# Antibody mutations at the surface of a Vibrio YqcC-like protein

The target is a YqcC-like domain-containing protein from Vibrio. The site is mostly helical, with adjoining loop residues, and mixes charged and hydrophobic side chains.

Target sequence: MANNQQMKVFLEQLTGQMRVLQLWQSTRPDKHLLESNQPFAVDTLQPHEWLQWIFIPKMADLIEREMPLPTGFCLTPYFEESWKSNHEYHELIDLIRAIDEECA

Starting antibody Fv: VH: EVQLVQSGAEVKKPGESLKISCKGSGYDFTKRYIGWVRQMPGKGLEWMGIIFPGGPLILYSPSFQGQVTISADKSITTAYLQWSSLKASDTAMYYCARTLGYSGAQGLGLWGQGTLVTVSS VL: DIVMTQTPLSSPVTLGQPASISCRSSQSLVTVIGKNRLSWLQQRPGQPPRLLIYEASKRASGVPDRFSGSGAGTDFTLKISRVEAEDVGVYYCMQGMHDPHTFGGGTKVEIK

Folding the sequences together gives this model.
Amino acid sequence: MANNQQMKVFLEQLTGQMRVLQLWQSTRPDKHLLESNQPFAVDTLQPHEWLQWIFIPKMADLIEREMPLPTGFCLTPYFEESWKSNHEYHELIDLIRAIDEECA
Amino acid sequence: EVQLVQSGAEVKKPGESLKISCKGSGYDFTKRYIGWVRQMPGKGLEWMGIIFPGGPLILYSPSFQGQVTISADKSITTAYLQWSSLKASDTAMYYCARTLGYSGAQGLGLWGQGTLVTVSS
Amino acid sequence: DIVMTQTPLSSPVTLGQPASISCRSSQSLVTVIGKNRLSWLQQRPGQPPRLLIYEASKRASGVPDRFSGSGAGTDFTLKISRVEAEDVGVYYCMQGMHDPHTFGGGTKVEIK
Repeated sequence: MANNQQMKVFLEQLTGQMRVLQLWQSTRPDKHLLESNQPFAVDTLQPHEWLQWIFIPKMADLIEREMPLPTGFCLTPYFEESWKSNHEYHELIDLIRAIDEECA
Repeated sequence: EVQLVQSGAEVKKPGESLKISCKGSGYDFTKRYIGWVRQMPGKGLEWMGIIFPGGPLILYSPSFQGQVTISADKSITTAYLQWSSLKASDTAMYYCARTLGYSGAQGLGLWGQGTLVTVSS
Repeated sequence: DIVMTQTPLSSPVTLGQPASISCRSSQSLVTVIGKNRLSWLQQRPGQPPRLLIYEASKRASGVPDRFSGSGAGTDFTLKISRVEAEDVGVYYCMQGMHDPHTFGGGTKVEIK
């Protein structure tokens, strides 16, 4: 079972690293961009936008409500492909791997 | 059972093309990475590259970038390693291996039986 | 590329005695969350490699408890508490922290 306390730590670290790398946005994207039916909202959001506006809020809500976390999801391949030329994002990739491993 | 089954041994001449295969079964082929590893005769292991069949990701070791092509056909759960023009120095055993988890960082948990490629004039 | 250095190159061991293999990495293998991205493989004569240990110290499924891994950062050790005839082969460490992933040069374990 995924550990909600450990996931909370990972989400805080992810947010912190995104701020350091200047990937954390102050302004929410238009509502319709957040309503994509495509995986990772690939048609409307950049990878970091999907993390900030879709993934982190969803997981944080589950943790706050003491709900079971989803398992078996696979984030790593999408971000490894998306950021394969961005070596400066290696710590973000490490955190994403840890999230996948926690929820495996 | 979960397994990787590789194509049979190959004997080739320099300059010929070759495509060897690695068929995965017993698991969701689109949820795990497949890596390729070379072992030259009497030598150690060399990481060549990795593919995620569930998406577009292919990564090569710099030593093999442009030397081989890694691909997959998820409809038949098969990964491939391909040369357009073989060299005698390509003589080696080639293994495919599946990652332990959802990334290659944890290691290679499941291995194929290997494909011996011999390239000689 | 990260250089993985294994010692010894060859380890002849009396049956039933312990064996110890060292692996040293040119850069740290620890993630920001404290995981060590080091694995150990066994290759018996004429066979493909087999995963023994992952994340430095965790045994893979079906691996006997006489195999143990330890270490962190740049220095790692694989121990076999009592070597059996089936343990003959070459042992490799592999790092999964930095691209490209790399292997150590191997350590041959044999019965003397």

All structures and outcomes here are computed, not measured in the lab. Binder residues carry H: or L: for the heavy or light chain, and target residues have no prefix. Numbering runs sequentially along each chain. Each design is made from the baseline, the best design so far.

1. As a result of L:R37G, predicted affinity for the target drops. In CDR-L1, L:R37 forms a salt bridge with E101. Glycine has no side chain to offer that carboxylate, which is the likely cost, although the variant cannot be placed reliably on the target. The starting design remains the baseline.

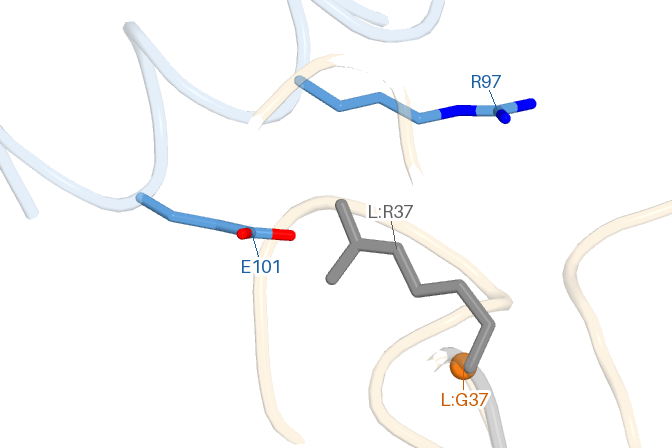
L:R37G laid onto the earlier pose near R97 and E101, with the old residue gray, the new one orange and target residues blue. Only one of the repeated predictions is pictured each time, with dashes for its possible hydrogen bonds; a bond that most other predictions lack is treated as absent in the text.

2. There is reason to expect that H:S103E with L:T31H makes binding much weaker. In the baseline, H:S103 of CDR-H3 grazes T76, R97 and E101, while L:T31 of CDR-L1 rests against D94. Glutamate might be repelled by E101, and histidine might crowd D94, but the modelled pose is uncertain and neither effect is isolated. Both mutations are dropped.

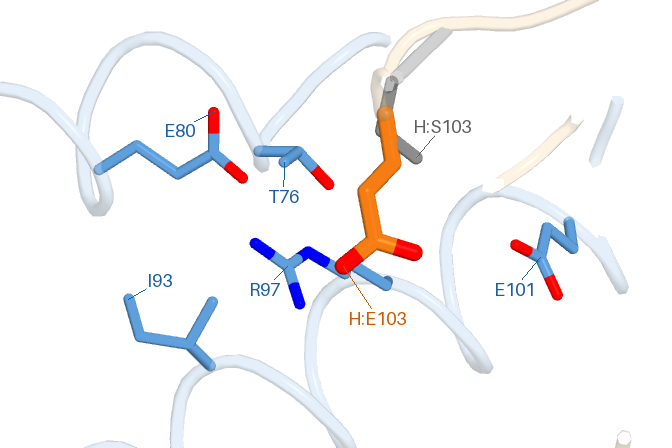
H:S103E overlaid on the earlier pose, with T76, E80, I93, R97 and E101.

3. The next design carries H:L57F and is predicted to bind more strongly than the baseline. Both side chains at this CDR-H2 position lie against E80 and E81, but the broad ring may cover the glutamates' nonpolar stems better. Packing also appears elsewhere: H:K31 with C74, H:Y33 with E80, and H:Y102 with G72. This becomes the baseline.

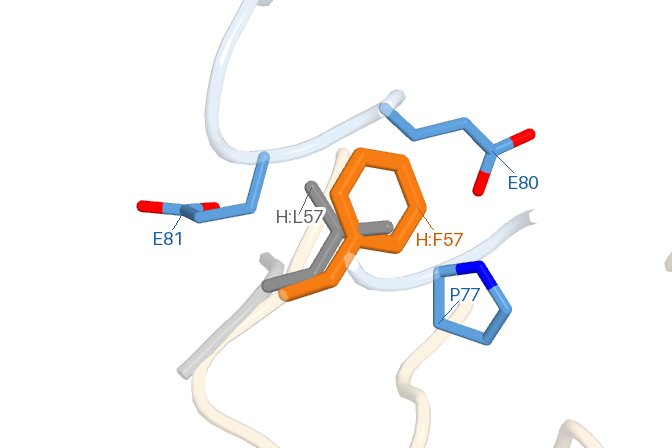
H:L57F beside P77, E80 and E81.

4. The H:L59R and H:A105S mutations severely compromise predicted affinity. H:L59 in CDR-H2 has no persistent target contact, and H:A105 in CDR-H3 only brushes R97 and E101. Both positions become more polar, and no dependable pose emerges. Such sparse contacts do not explain the loss, and the pair is discarded.

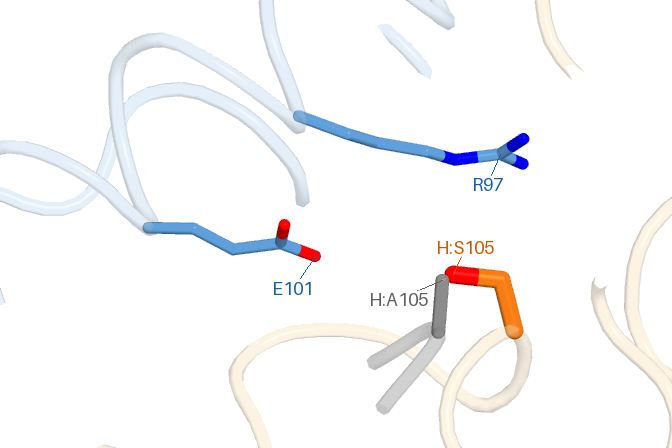
H:A105S near R97 and E101.

5. With H:Y102K, the binder's predicted affinity rises sharply. The CDR-H3 tyrosine packs against G72, C74 and A104. Lysine instead lies along C74 and D100 and hydrogen-bonds to the backbone of T71, F73 and C103. Its flexible chain and charged tip probably suit this cluster of carbonyl oxygens better than a rigid ring does. H:K31 also trades its packing on C74 for a hydrogen bond to the G72 backbone. The mutation joins the baseline.

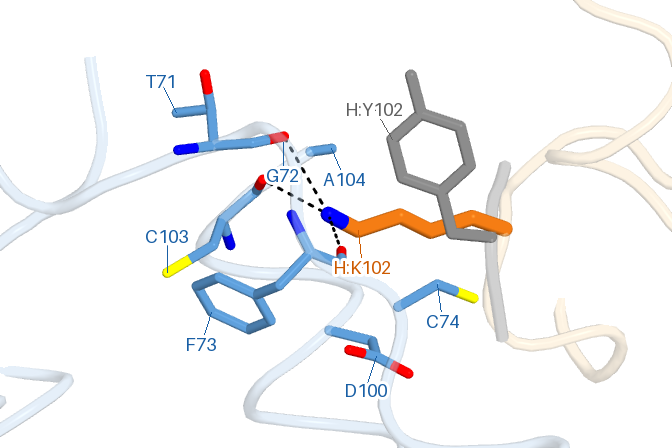
H:Y102K among T71, G72, F73, C74, D100, C103 and A104.

6. Computationally, the binder carrying H:Y33F and L:I33E binds far less favorably than the baseline. H:Y33 in CDR-H1 sits against P77 and hydrogen-bonds to E80, while L:I33 in CDR-L1 contacts F10 and A98. The mutations remove the tyrosine hydroxyl and put a charge beside hydrophobic residues. Either could be costly, but the variant has no trustworthy pose to inspect. Neither is kept.

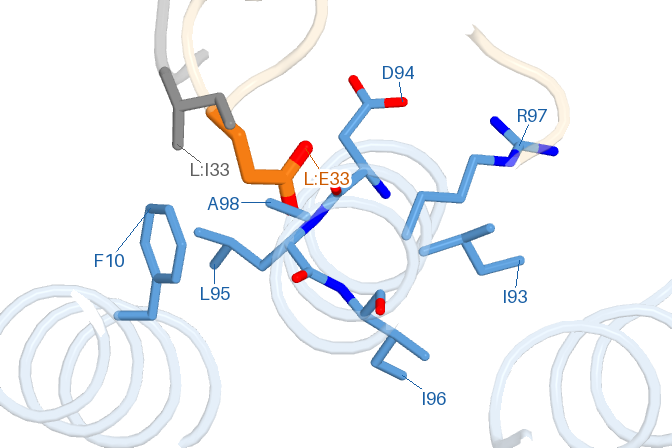
L:I33E laid onto the earlier pose, with F10 and residues I93 through A98.

7. As a result of H:P56G and H:Q106L, much of the predicted affinity is lost. H:P56 in CDR-H2 packs against E81, which glycine hardly reaches, and glycine may also loosen the loop. In CDR-H3, leucine retains glutamine's contact with E101 but offers it no polar group. The salt bridge from L:K35 to E101 disappears too. The cost cannot be divided between the mutations, and the baseline stands.

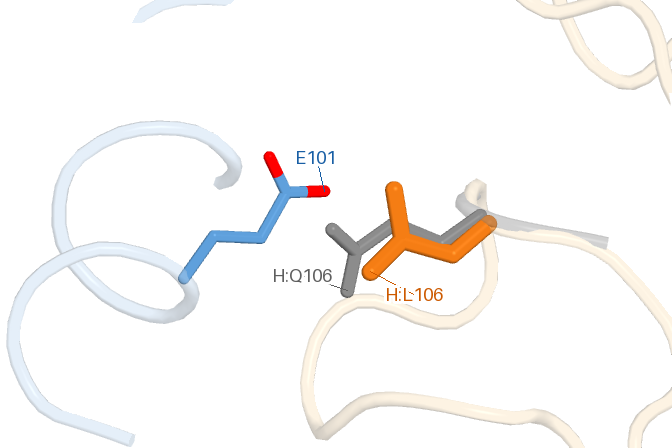
H:Q106L next to E101.

8. H:S103D is expected to make binding much weaker. In the current baseline, H:S103 nestles against R97 and E101 and hydrogen-bonds to E101. Aspartate would replace that hydroxyl donor with a negative charge beside a carboxylate. Repulsion is a reasonable inference, consistent with the glutamate in design 2, though the new pose is unresolved. Serine stays.

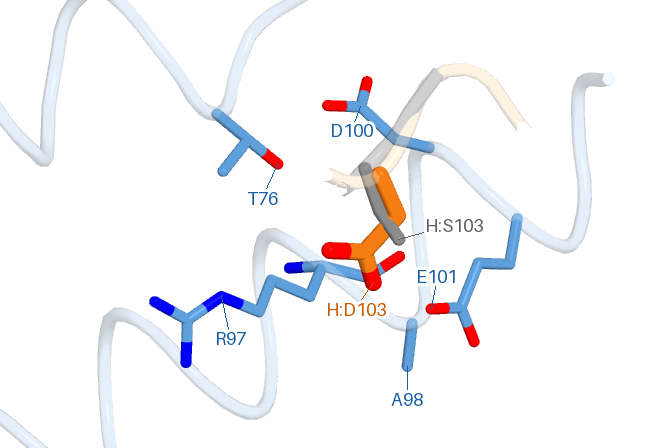
H:S103D superimposed on the earlier pose, with T76, R97, A98, D100 and E101.

9. A design combining L:I33V and L:M97R is predicted to bind more strongly than the baseline. The smaller valine keeps isoleucine's contacts with F10 and A98 and adds the target's L95. In CDR-L3, methionine only skims D94, whereas arginine forms a salt bridge with it. Both changes look chemically suitable, but this comparison cannot credit either alone. Both are carried forward.

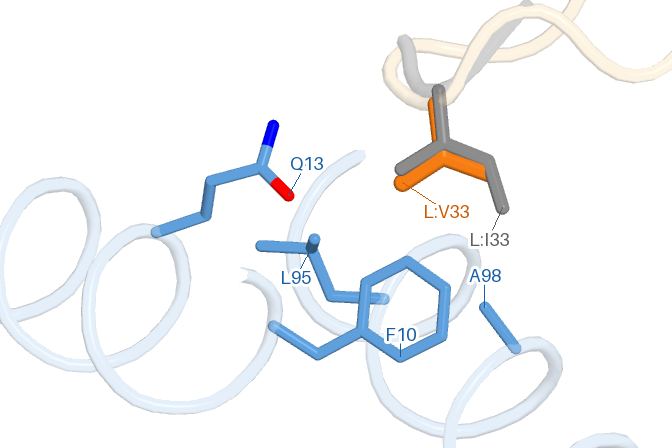
L:I33V with target residues F10, Q13, L95 and A98.

10. The L:R97G mutation leaves predicted affinity about the same. The salt bridge to D94 gives way to a hydrogen bond between the glycine backbone and the target's H90. That bond may compensate, or the bridge may contribute little, as is common for charges exposed to water. The baseline retains arginine.

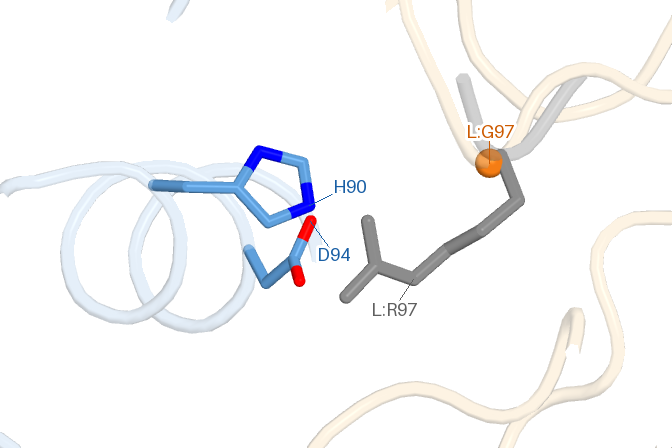
L:R97G near the target's H90 and D94.

11. When the binder is modified by L:V33T and L:R37N, its computed affinity falls steeply. Threonine resembles valine in shape but is polar, and it keeps F10 while losing L95 and A98. Asparagine, short and neutral, gives up the E101 salt bridge and finds no lasting partner. Elsewhere, L:V32 gains packing and a backbone hydrogen bond with D94, while H:K102 loses its bond to T71. Design 1 suggests that losing arginine accounts for some of the decline. The baseline is unchanged.

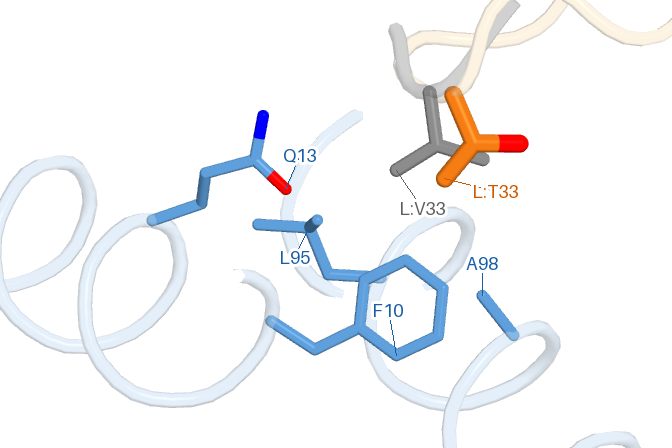
L:V33T facing target residues F10, Q13, L95 and A98.

12. In the model, the binder carrying L:V33M binds less favorably than the baseline. Methionine still touches F10 and L95, but it reaches Q13 and leaves A98. Hydrophobicity alone seems insufficient here, and a compact, branched side chain probably fits the patch better. Valine is retained.

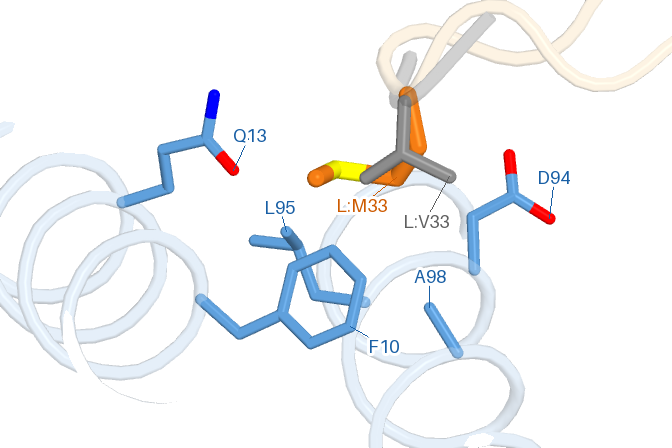
L:V33M among target residues F10, Q13, D94, L95 and A98.

13. As a result of H:F57P, predicted affinity decreases. Proline keeps the E81 contact and picks up P77, but loses E80. Both leucine and phenylalanine reach E80, so that coverage may matter, and proline may also constrain the CDR-H2 backbone unfavorably. Phenylalanine stays.

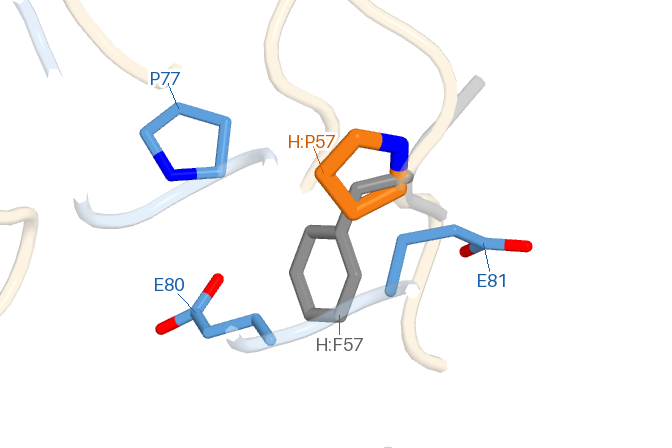
H:F57P alongside P77, E80 and E81.

14. There is reason to expect that L:K35E with L:R37W makes binding far weaker. Both original CDR-L1 residues form salt bridges with E101, and neither replacement holds a target contact. L:V33 also loses L95. In CDR-H3, H:K102 and H:S103 gain backbone hydrogen bonds to E101 and H:K102 packs against A104, while the like-charged L:E55 no longer sits near E101. These changes apparently cannot make up for removing the positive charges. Neither mutation is adopted.

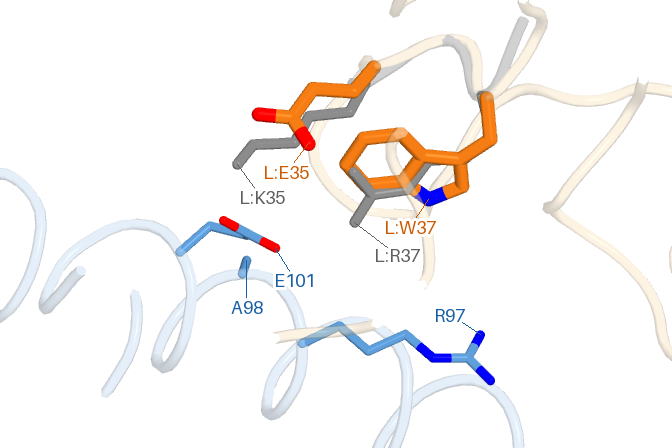
L:R37W and L:K35E with R97, A98 and E101.

15. The design with H:F57L and H:S103D is predicted to bind much more weakly than the baseline. Leucine keeps E80 and E81 and adds P77. Aspartate still packs against R97 and E101 and makes a backbone hydrogen bond to R97, but serine's bond to E101 is replaced by a close approach of like charges. H:A105 gains contact with R97, while H:K102 loses T71 and L:V33 loses L95. Designs 3 and 8 suggest that both mutations cost something, aspartate probably more. Both are dropped.

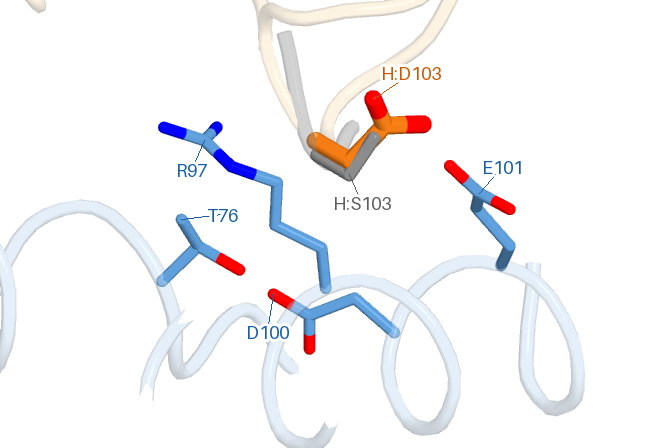
H:S103D beside T76, R97, D100 and E101.

The best overall is design 9, which carries H:L57F, H:Y102K, L:I33V and L:M97R. Its interface is modelled with confidence, and it is predicted to bind far better than the start.

Final sequence: VH: EVQLVQSGAEVKKPGESLKISCKGSGYDFTKRYIGWVRQMPGKGLEWMGIIFPGGPFILYSPSFQGQVTISADKSITTAYLQWSSLKASDTAMYYCARTLGKSGAQGLGLWGQGTLVTVSS VL: DIVMTQTPLSSPVTLGQPASISCRSSQSLVTVVGKNRLSWLQQRPGQPPRLLIYEASKRASGVPDRFSGSGAGTDFTLKISRVEAEDVGVYYCMQGRHDPHTFGGGTKVEIK

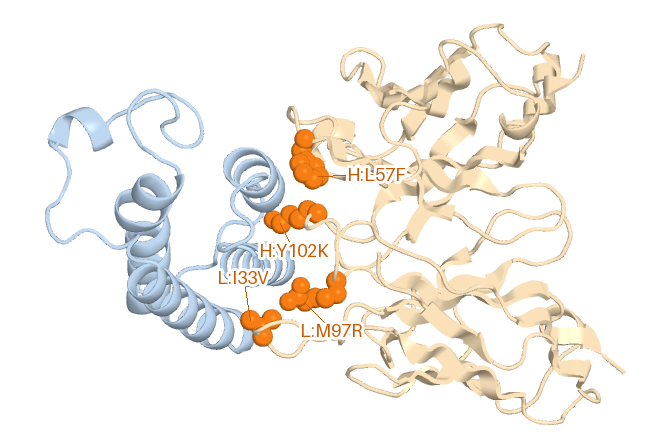
The final complex, with the target pale blue, the binder pale orange and side chains that differ from the start as orange spheres.

The predictions favor lysine at H:102, donating hydrogen bonds to the backbone of T71, F73 and C103. Around E101, they favor positive charges at L:35 and L:37 and a small, neutral donor such as serine at H:103. The patch formed by F10, L95 and A98 appears to suit a compact hydrophobic residue at L:33. Along P77, E80 and E81, phenylalanine is preferred at H:57, accompanied by H:Y33 and H:P56, whose individual contributions are not isolated. Position L:97 is more forgiving, accepting arginine or glycine.

The same predictions argue against acidic side chains near E101, removal of its positive partners, methionine at L:33 and proline at H:57. Polar residues at L:33 also look unfavorable, though that evidence comes only from paired mutations.